# Mutational analysis of a minibinder against a MaoC-like domain-containing protein

The target was a MaoC-like domain-containing protein from Bacilli, and the sequence used may represent one domain of it. The binding site spanned helices, neighbouring loops and an exposed strand.

Target sequence: MQVVSLKTIRFKVTEQDIESYAELSGDVNPIHLNPEYAKAHGFSGKVAHGMLTMAKVWGILANEFDNMQFPAVFRLHFQSPVYVGETVELTIEEEDCSITITGKVVKGKASL

Starting minibinder, 74 residues: MSKKEKILAEYRKELKELYKELIEKYKNSDQKDLYNNFKGGPDEGYFNPERGMHGEIDEEVRKYLKIIVILINN

The two are predicted to dock like this:
Amino acid sequence: MQVVSLKTIRFKVTEQDIESYAELSGDVNPIHLNPEYAKAHGFSGKVAHGMLTMAKVWGILANEFDNMQFPAVFRLHFQSPVYVGETVELTIEEEDCSITITGKVVKGKASL
Amino acid sequence: MSKKEKILAEYRKELKELYKELIEKYKNSDQKDLYNNFKGGPDEGYFNPERGMHGEIDEEVRKYLKIIVILINN
């Protein structure tokens, strides 16, 4: 039986992250790059790319847990937009070979 | 070109190729939420508060995310 482990982590998707990802991927959708366009579409500002946000969470898990560099299962659910420059707070619960992610904006799971 | 610069250039090329392949793979699939993560946009599923979005990761998506992490950190 493994001891349950809890961590709170915080990250941002920065302006630099968005600019870099748009260049790397070619995804230049204006909801990510133009705050006036995003506001016209009902958001309070630029919205982070979904795949970039997933990659940031993946990187955090790989850094915090040695056995999570290559999880067999990795799921994230975005319950609301992740805004550029917003601090996202996640609670990470590890039990055995499974990780549960809970947060206001994002929830998910990872396992071997 | 340095060894590091060559490696990063290969990753950038690979990321762009994977992006194109994954967009096409998921465009007409039952994994519409994953396609929306690649395409993005305000009318995509995971910006709808009644529907969450998730990425269930297959091998190609894992590779794509790993390359993003490498390139963003370098």

In the starting model, the binder's third helix lay across target Y21, M51, M54, A55, W58 and F74. Its first helix met target L24 and S25, its second touched target M51, and its strand ran beside target F74 and H77. All structures and outcomes were computed, so statements about binding describe the predicted quality of the interface and were never tested by experiment. Each step mutated the current lead, initially the starting design, and was compared with it.

Step 1. P42G with Y46E was predicted to leave binding about the same. Binder P42 had rested against target I31, H41 and F43, and binder Y46 against target G50. The glycine only grazed target N29 and the glutamate found no steady partner, suggesting that these loop contacts contributed little in the starting pose.

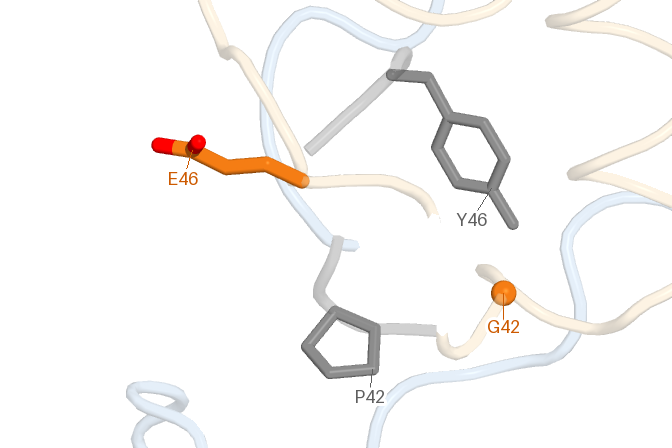
Binder mutations Y46E and P42G, with old side chains gray and new ones orange; target residues, blue in close-ups, are too distant to appear here. Dashes in these pictures mark polar contacts in a single prediction; only those that persist from model to model count as bonds in the text.

Step 2. H54E and E56K made no appreciable difference to predicted binding. Binder position 54 gave up its packing against target H77, and position 56 lost a marginal contact with target R75. Neither strand side chain appeared essential at this stage.

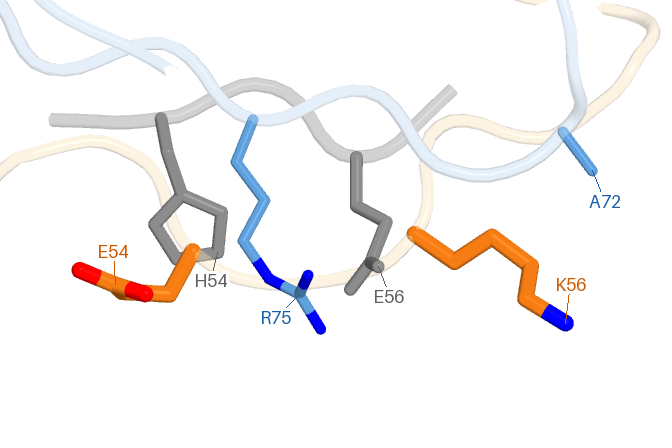
Binder mutations H54E and E56K near target A72 and R75.

Step 3. The F38Y and F47A variant was predicted to bind about as tightly as the current lead. Binder F38 had touched target M51, and binder F47 had touched target F43, V47 and P81, whereas neither replacement held a steady contact. Binder Y46 picked up target P81, which may have offset part of the loss.

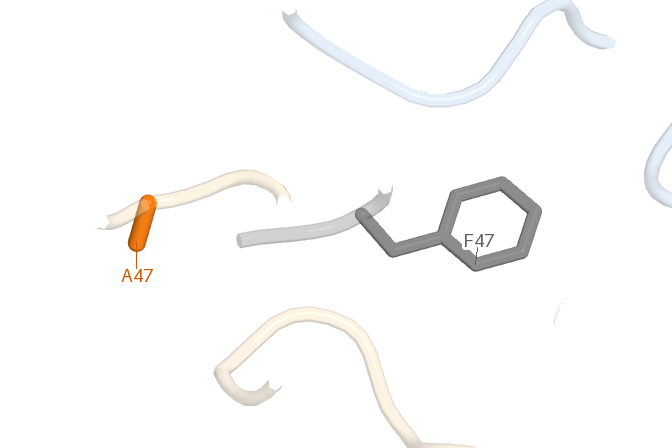
Binder mutation F47A, with no target residue near enough to be drawn.

Step 4. Predicted binding held steady with N37F and P49T. Binder N37 had contacted only target M51, while the phenylalanine also reached target G50, M54 and F78. Binder position 49 remained peripheral. The broader hydrophobic contact brought no evident benefit in this pair.

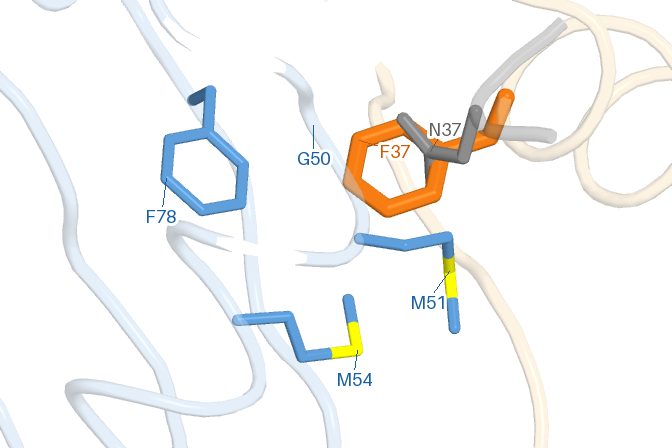
Binder mutation N37F beside target G50, M51, M54 and F78.

Step 5. L65K with L71F was predicted to diminish binding greatly, and the variant could not be placed reliably on the target. Binder L65 had occupied a hydrophobic patch formed by target M51, M54, A55, W58 and F74, while binder L71 had touched target L24. Burying a charged lysine in that patch was the likely cause, although the two mutations were not separated.

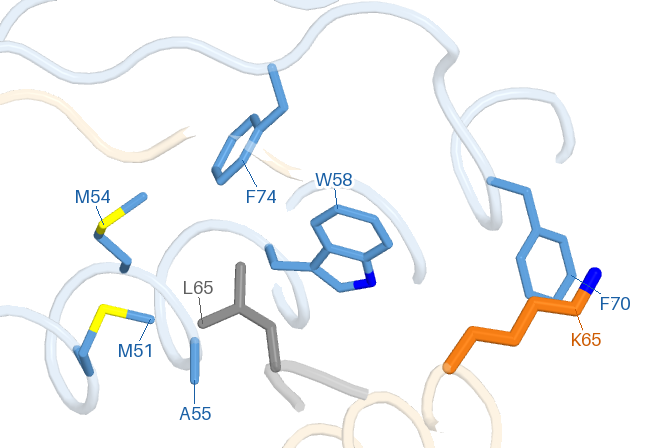
Binder mutation L65K, overlaid on the earlier pose, among target M51, M54, A55, W58, F70 and F74.

Step 6. M53K and R62Q had little net effect on predicted binding. Binder position 53 lost its faint contacts with the target strand. Binder R62 had lain against target W58 and hydrogen-bonded to the backbone of target A72, whereas the glutamine leaned on target F70.

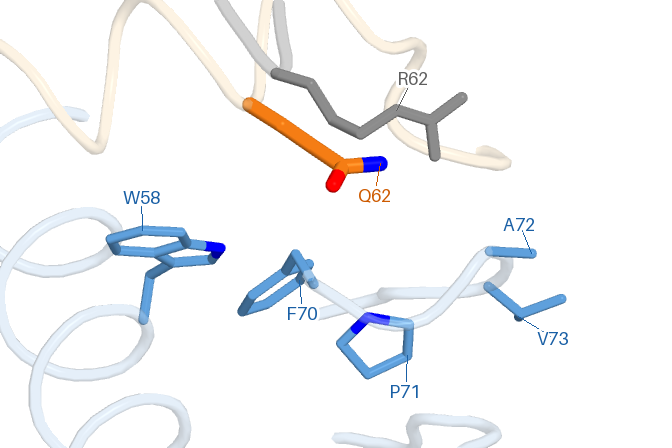
Binder mutation R62Q with target W58, F70, P71, A72 and V73.

Step 7. With P42G and M53G, predicted binding was essentially unchanged. Binder position 42 again lost its packing, and position 53 skimmed the target strand both before and after. The methionine apparently had little to lose in this pose, and the starting design remained the current lead.

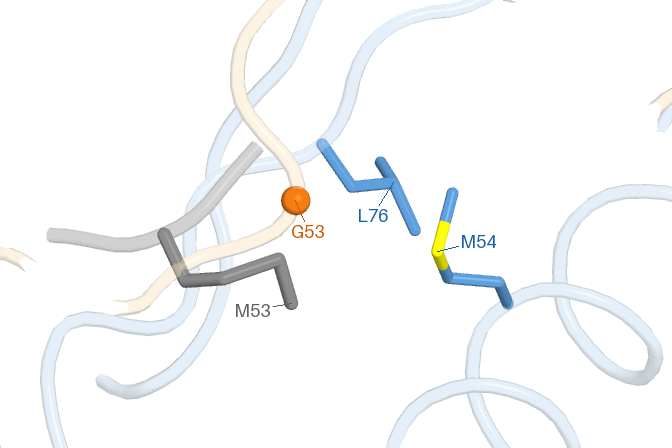
Binder mutation M53G near target M54 and L76.

Step 8. I57A with R62Q was predicted to boost binding greatly, and this variant became the current lead. Binder I57 had packed against target F74, whereas A57 formed a backbone-to-backbone hydrogen bond with it, as paired strands do. Binder Q62 replaced the arginine's bond to target A72 with hydrogen bonds to target W58 and the P71 backbone, and nestled among target W58, F70, P71 and F74. Because R62Q had brought no gain alongside M53K, the alanine probably mattered, perhaps by letting the strands approach and the glutamine settle in. I57A was not tested alone.

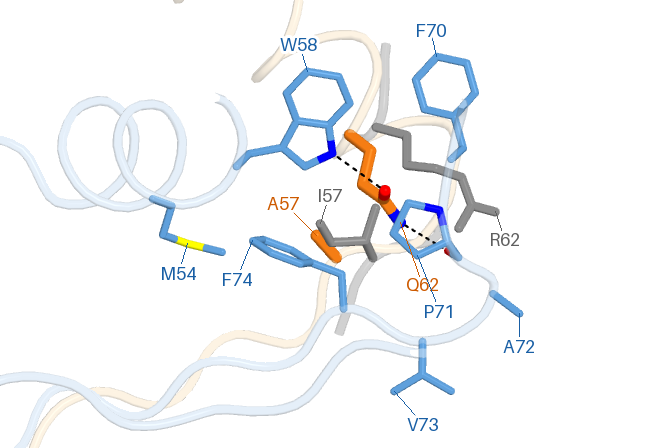
Binder mutations R62Q and I57A against target M54, W58 and F70 through F74.

Step 9. P42M and E59R left predicted binding where it was. Binder P42 had only brushed the target in the current lead, and the methionine made firmer contact with target N29, which also gained a hydrogen bond from the backbone of binder G40. Binder position 59 touched target F70 with either charge. Neither mutation was kept.

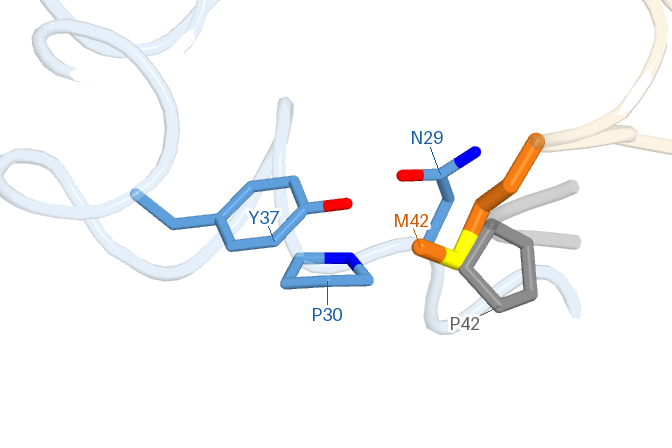
Binder mutation P42M beside target N29, P30 and Y37.

Step 10. The Y19R and I68V variant was predicted to bind more tightly, and both mutations were carried forward. Binder Y19 had scarcely reached target S25, but the arginine packed against it and hydrogen-bonded to its backbone. The smaller binder V68 kept target Y21 and A55 while releasing M51. Elsewhere, binder D43 gained contacts with target Y37 and H41. The new polar contacts plausibly helped, but neither mutation could be credited alone.

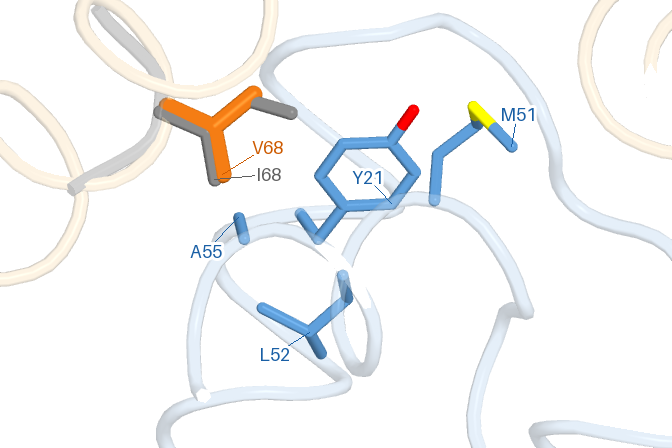
Binder mutation I68V among target Y21, M51, L52 and A55.

Step 11. H54A with E56V was predicted to diminish binding. Binder A54 still touched target H77 but lacked the histidine's hydrogen bond. Binder E56 had by now formed a salt bridge with target R75 and packed against target V73, both of which the valine only grazed. Binder D43 also lost its contacts. These strand positions had tolerated mutation in step 2, and probably mattered more once the strand was closely engaged.

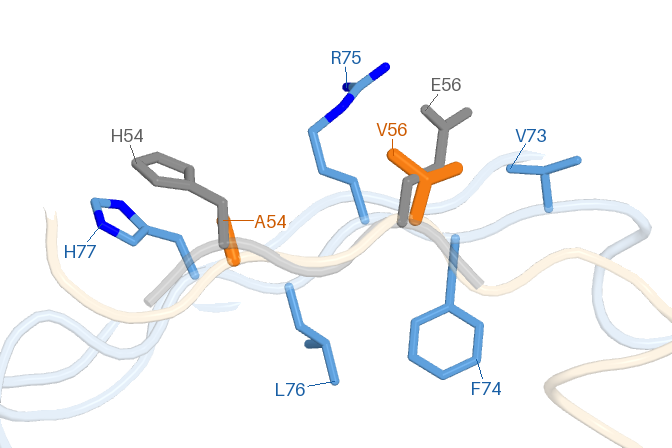
Binder mutations E56V and H54A along target V73 through H77.

Step 12. With L65W alone, the binder was predicted to bind far more weakly. The tryptophan kept target W58 and F74 but exchanged target M54 and A55 for F70 and P71. The pose shifted, breaking the hydrogen bonds from binder R19 to target S25 and from binder N37 to target G50. Hydrophobicity was evidently not enough, as the ring seemed too large for the space that leucine filled.

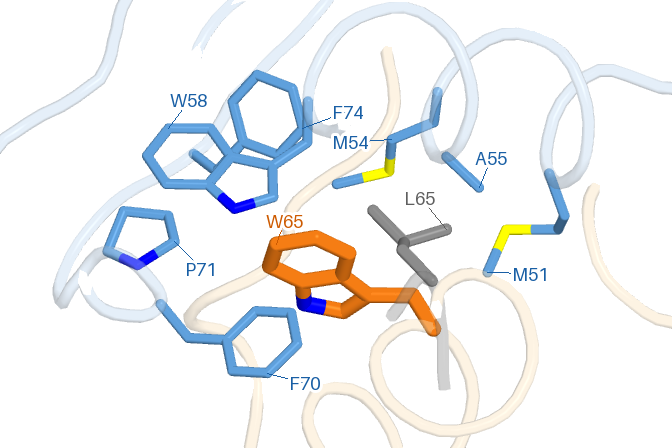
Binder mutation L65W with target M51, M54, A55, W58, F70, P71 and F74.

Step 13. A57I and L65E together were predicted to diminish binding sharply. Binder position 57 lost its backbone bond and its packing with target F74. Binder E65 touched target M51 and M54 but no longer A55, W58 or F74, and the pose shifted. A charge in the hydrophobic patch and renewed bulk on the strand could each have contributed.

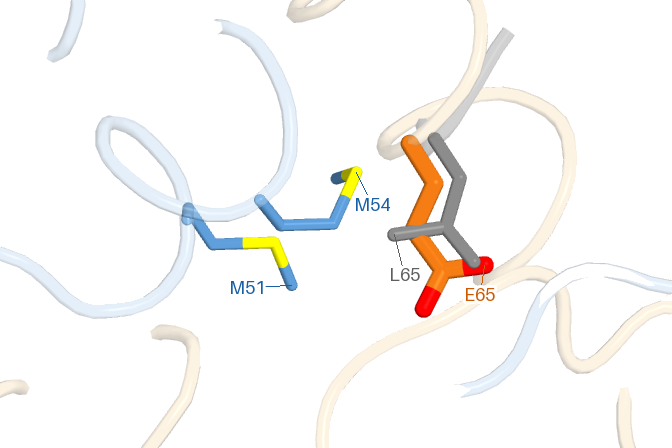
Binder mutation L65E beside target M51 and M54.

Step 14. The F38W and E56V variant was predicted to bind more weakly. Binder W38 touched target M51 as the phenylalanine had, while binder V56 still met target R75 but lost the salt bridge and the contact with target V73. Binder D43 and M53 also lost some packing. Its presence here and in step 11 cast suspicion on E56V, although it was never isolated.

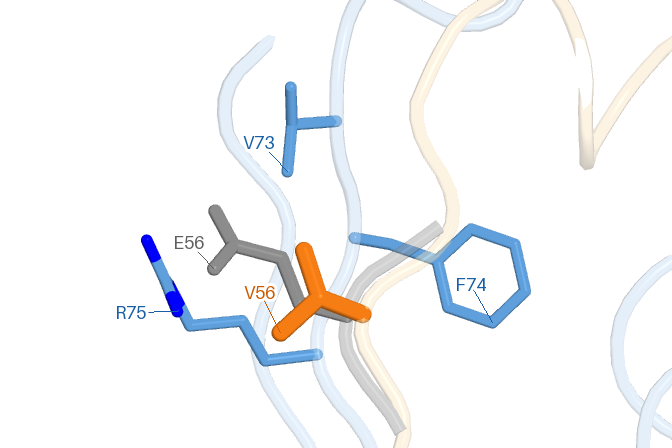
Binder mutation E56V facing target V73, F74 and R75.

Step 15. E56Y with E59L produced no clear change in predicted binding. Binder Y56 gave up the salt bridge but preserved packing against target V73 and R75, and binder position 59 stayed marginal. The charge therefore seemed dispensable, provided that the side chain was long enough to lie across both target residues.

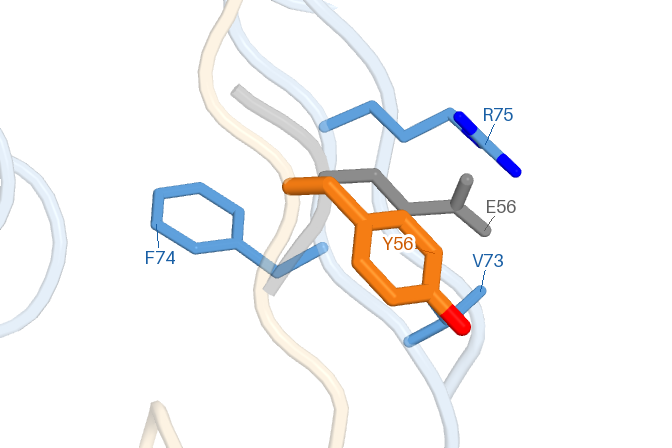
Binder mutation E56Y facing target V73, F74 and R75.

Step 16. Q62N was predicted to leave binding roughly level. The shorter amide kept the hydrogen bond to target W58, although it lost the bonds to the target backbone and its packing against target W58 and F74. The retained bond may have been the more useful feature. The current lead kept its glutamine.

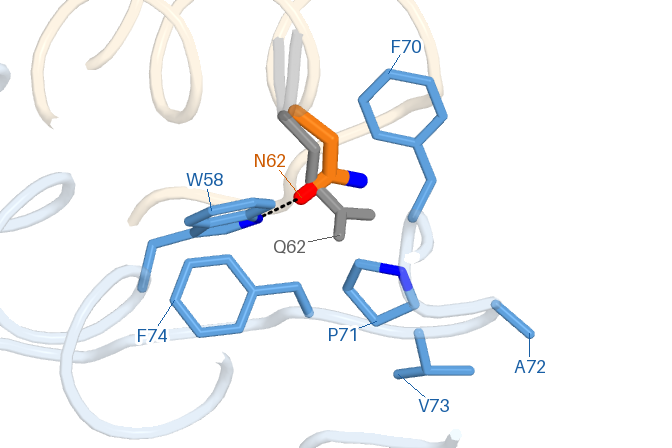
Binder mutation Q62N with target W58 and F70 through F74.

Step 17. R19K was predicted to boost binding and was adopted into the current lead. The lysine kept the hydrogen bond to the backbone of target S25 without the arginine's packing there. Elsewhere, binder K66 regained target F70, while binder A57 lost its packing against target F74. These small changes did not clearly explain the gain.

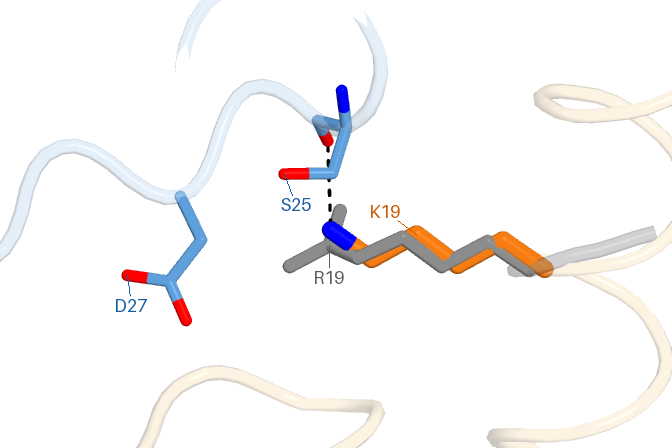
Binder mutation R19K near target S25 and D27.

The best design overall came from step 17 and carried Y19K, I57A, R62Q and I68V. Its interface was modelled with confidence, and it was predicted to bind far more tightly than the starting design.

Final sequence: MSKKEKILAEYRKELKELKKELIEKYKNSDQKDLYNNFKGGPDEGYFNPERGMHGEADEEVQKYLKIVVILINN

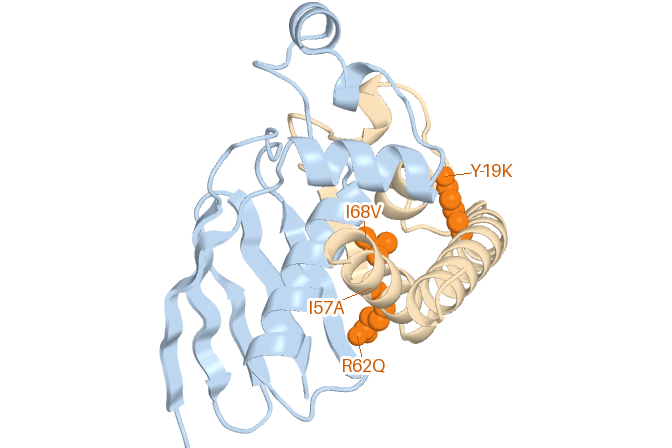
The whole final complex, with the target pale blue, the binder pale orange and side chains that differ from the start as orange spheres.

The predictions favored a binder that combined a hydrophobic helix face with a closely paired strand. On the helix, binder L65 sat against target M54, A55, W58 and F74, supported by binder Y64, V68, V69 and I72. On the strand, the backbones of binder M53, G55 and A57 bonded to target F78, L76 and F74, respectively. The preferred combination was a small residue at binder position 57 with an amide at position 62, either glutamine or asparagine, that could hydrogen-bond to target W58. Binder position 56 suited a side chain long enough to pack along target R75, such as glutamate or tyrosine, and position 19 favored lysine over arginine for reaching the backbone of target S25.

The predictions argued most strongly against a bulky ring at binder position 65 and, from paired mutations, against a charge there. Paired mutations also argued against valine at binder position 56 and isoleucine at 57. Changes at binder loop positions 42, 46, 47 and 49 made little predicted difference in the designs where they were tried.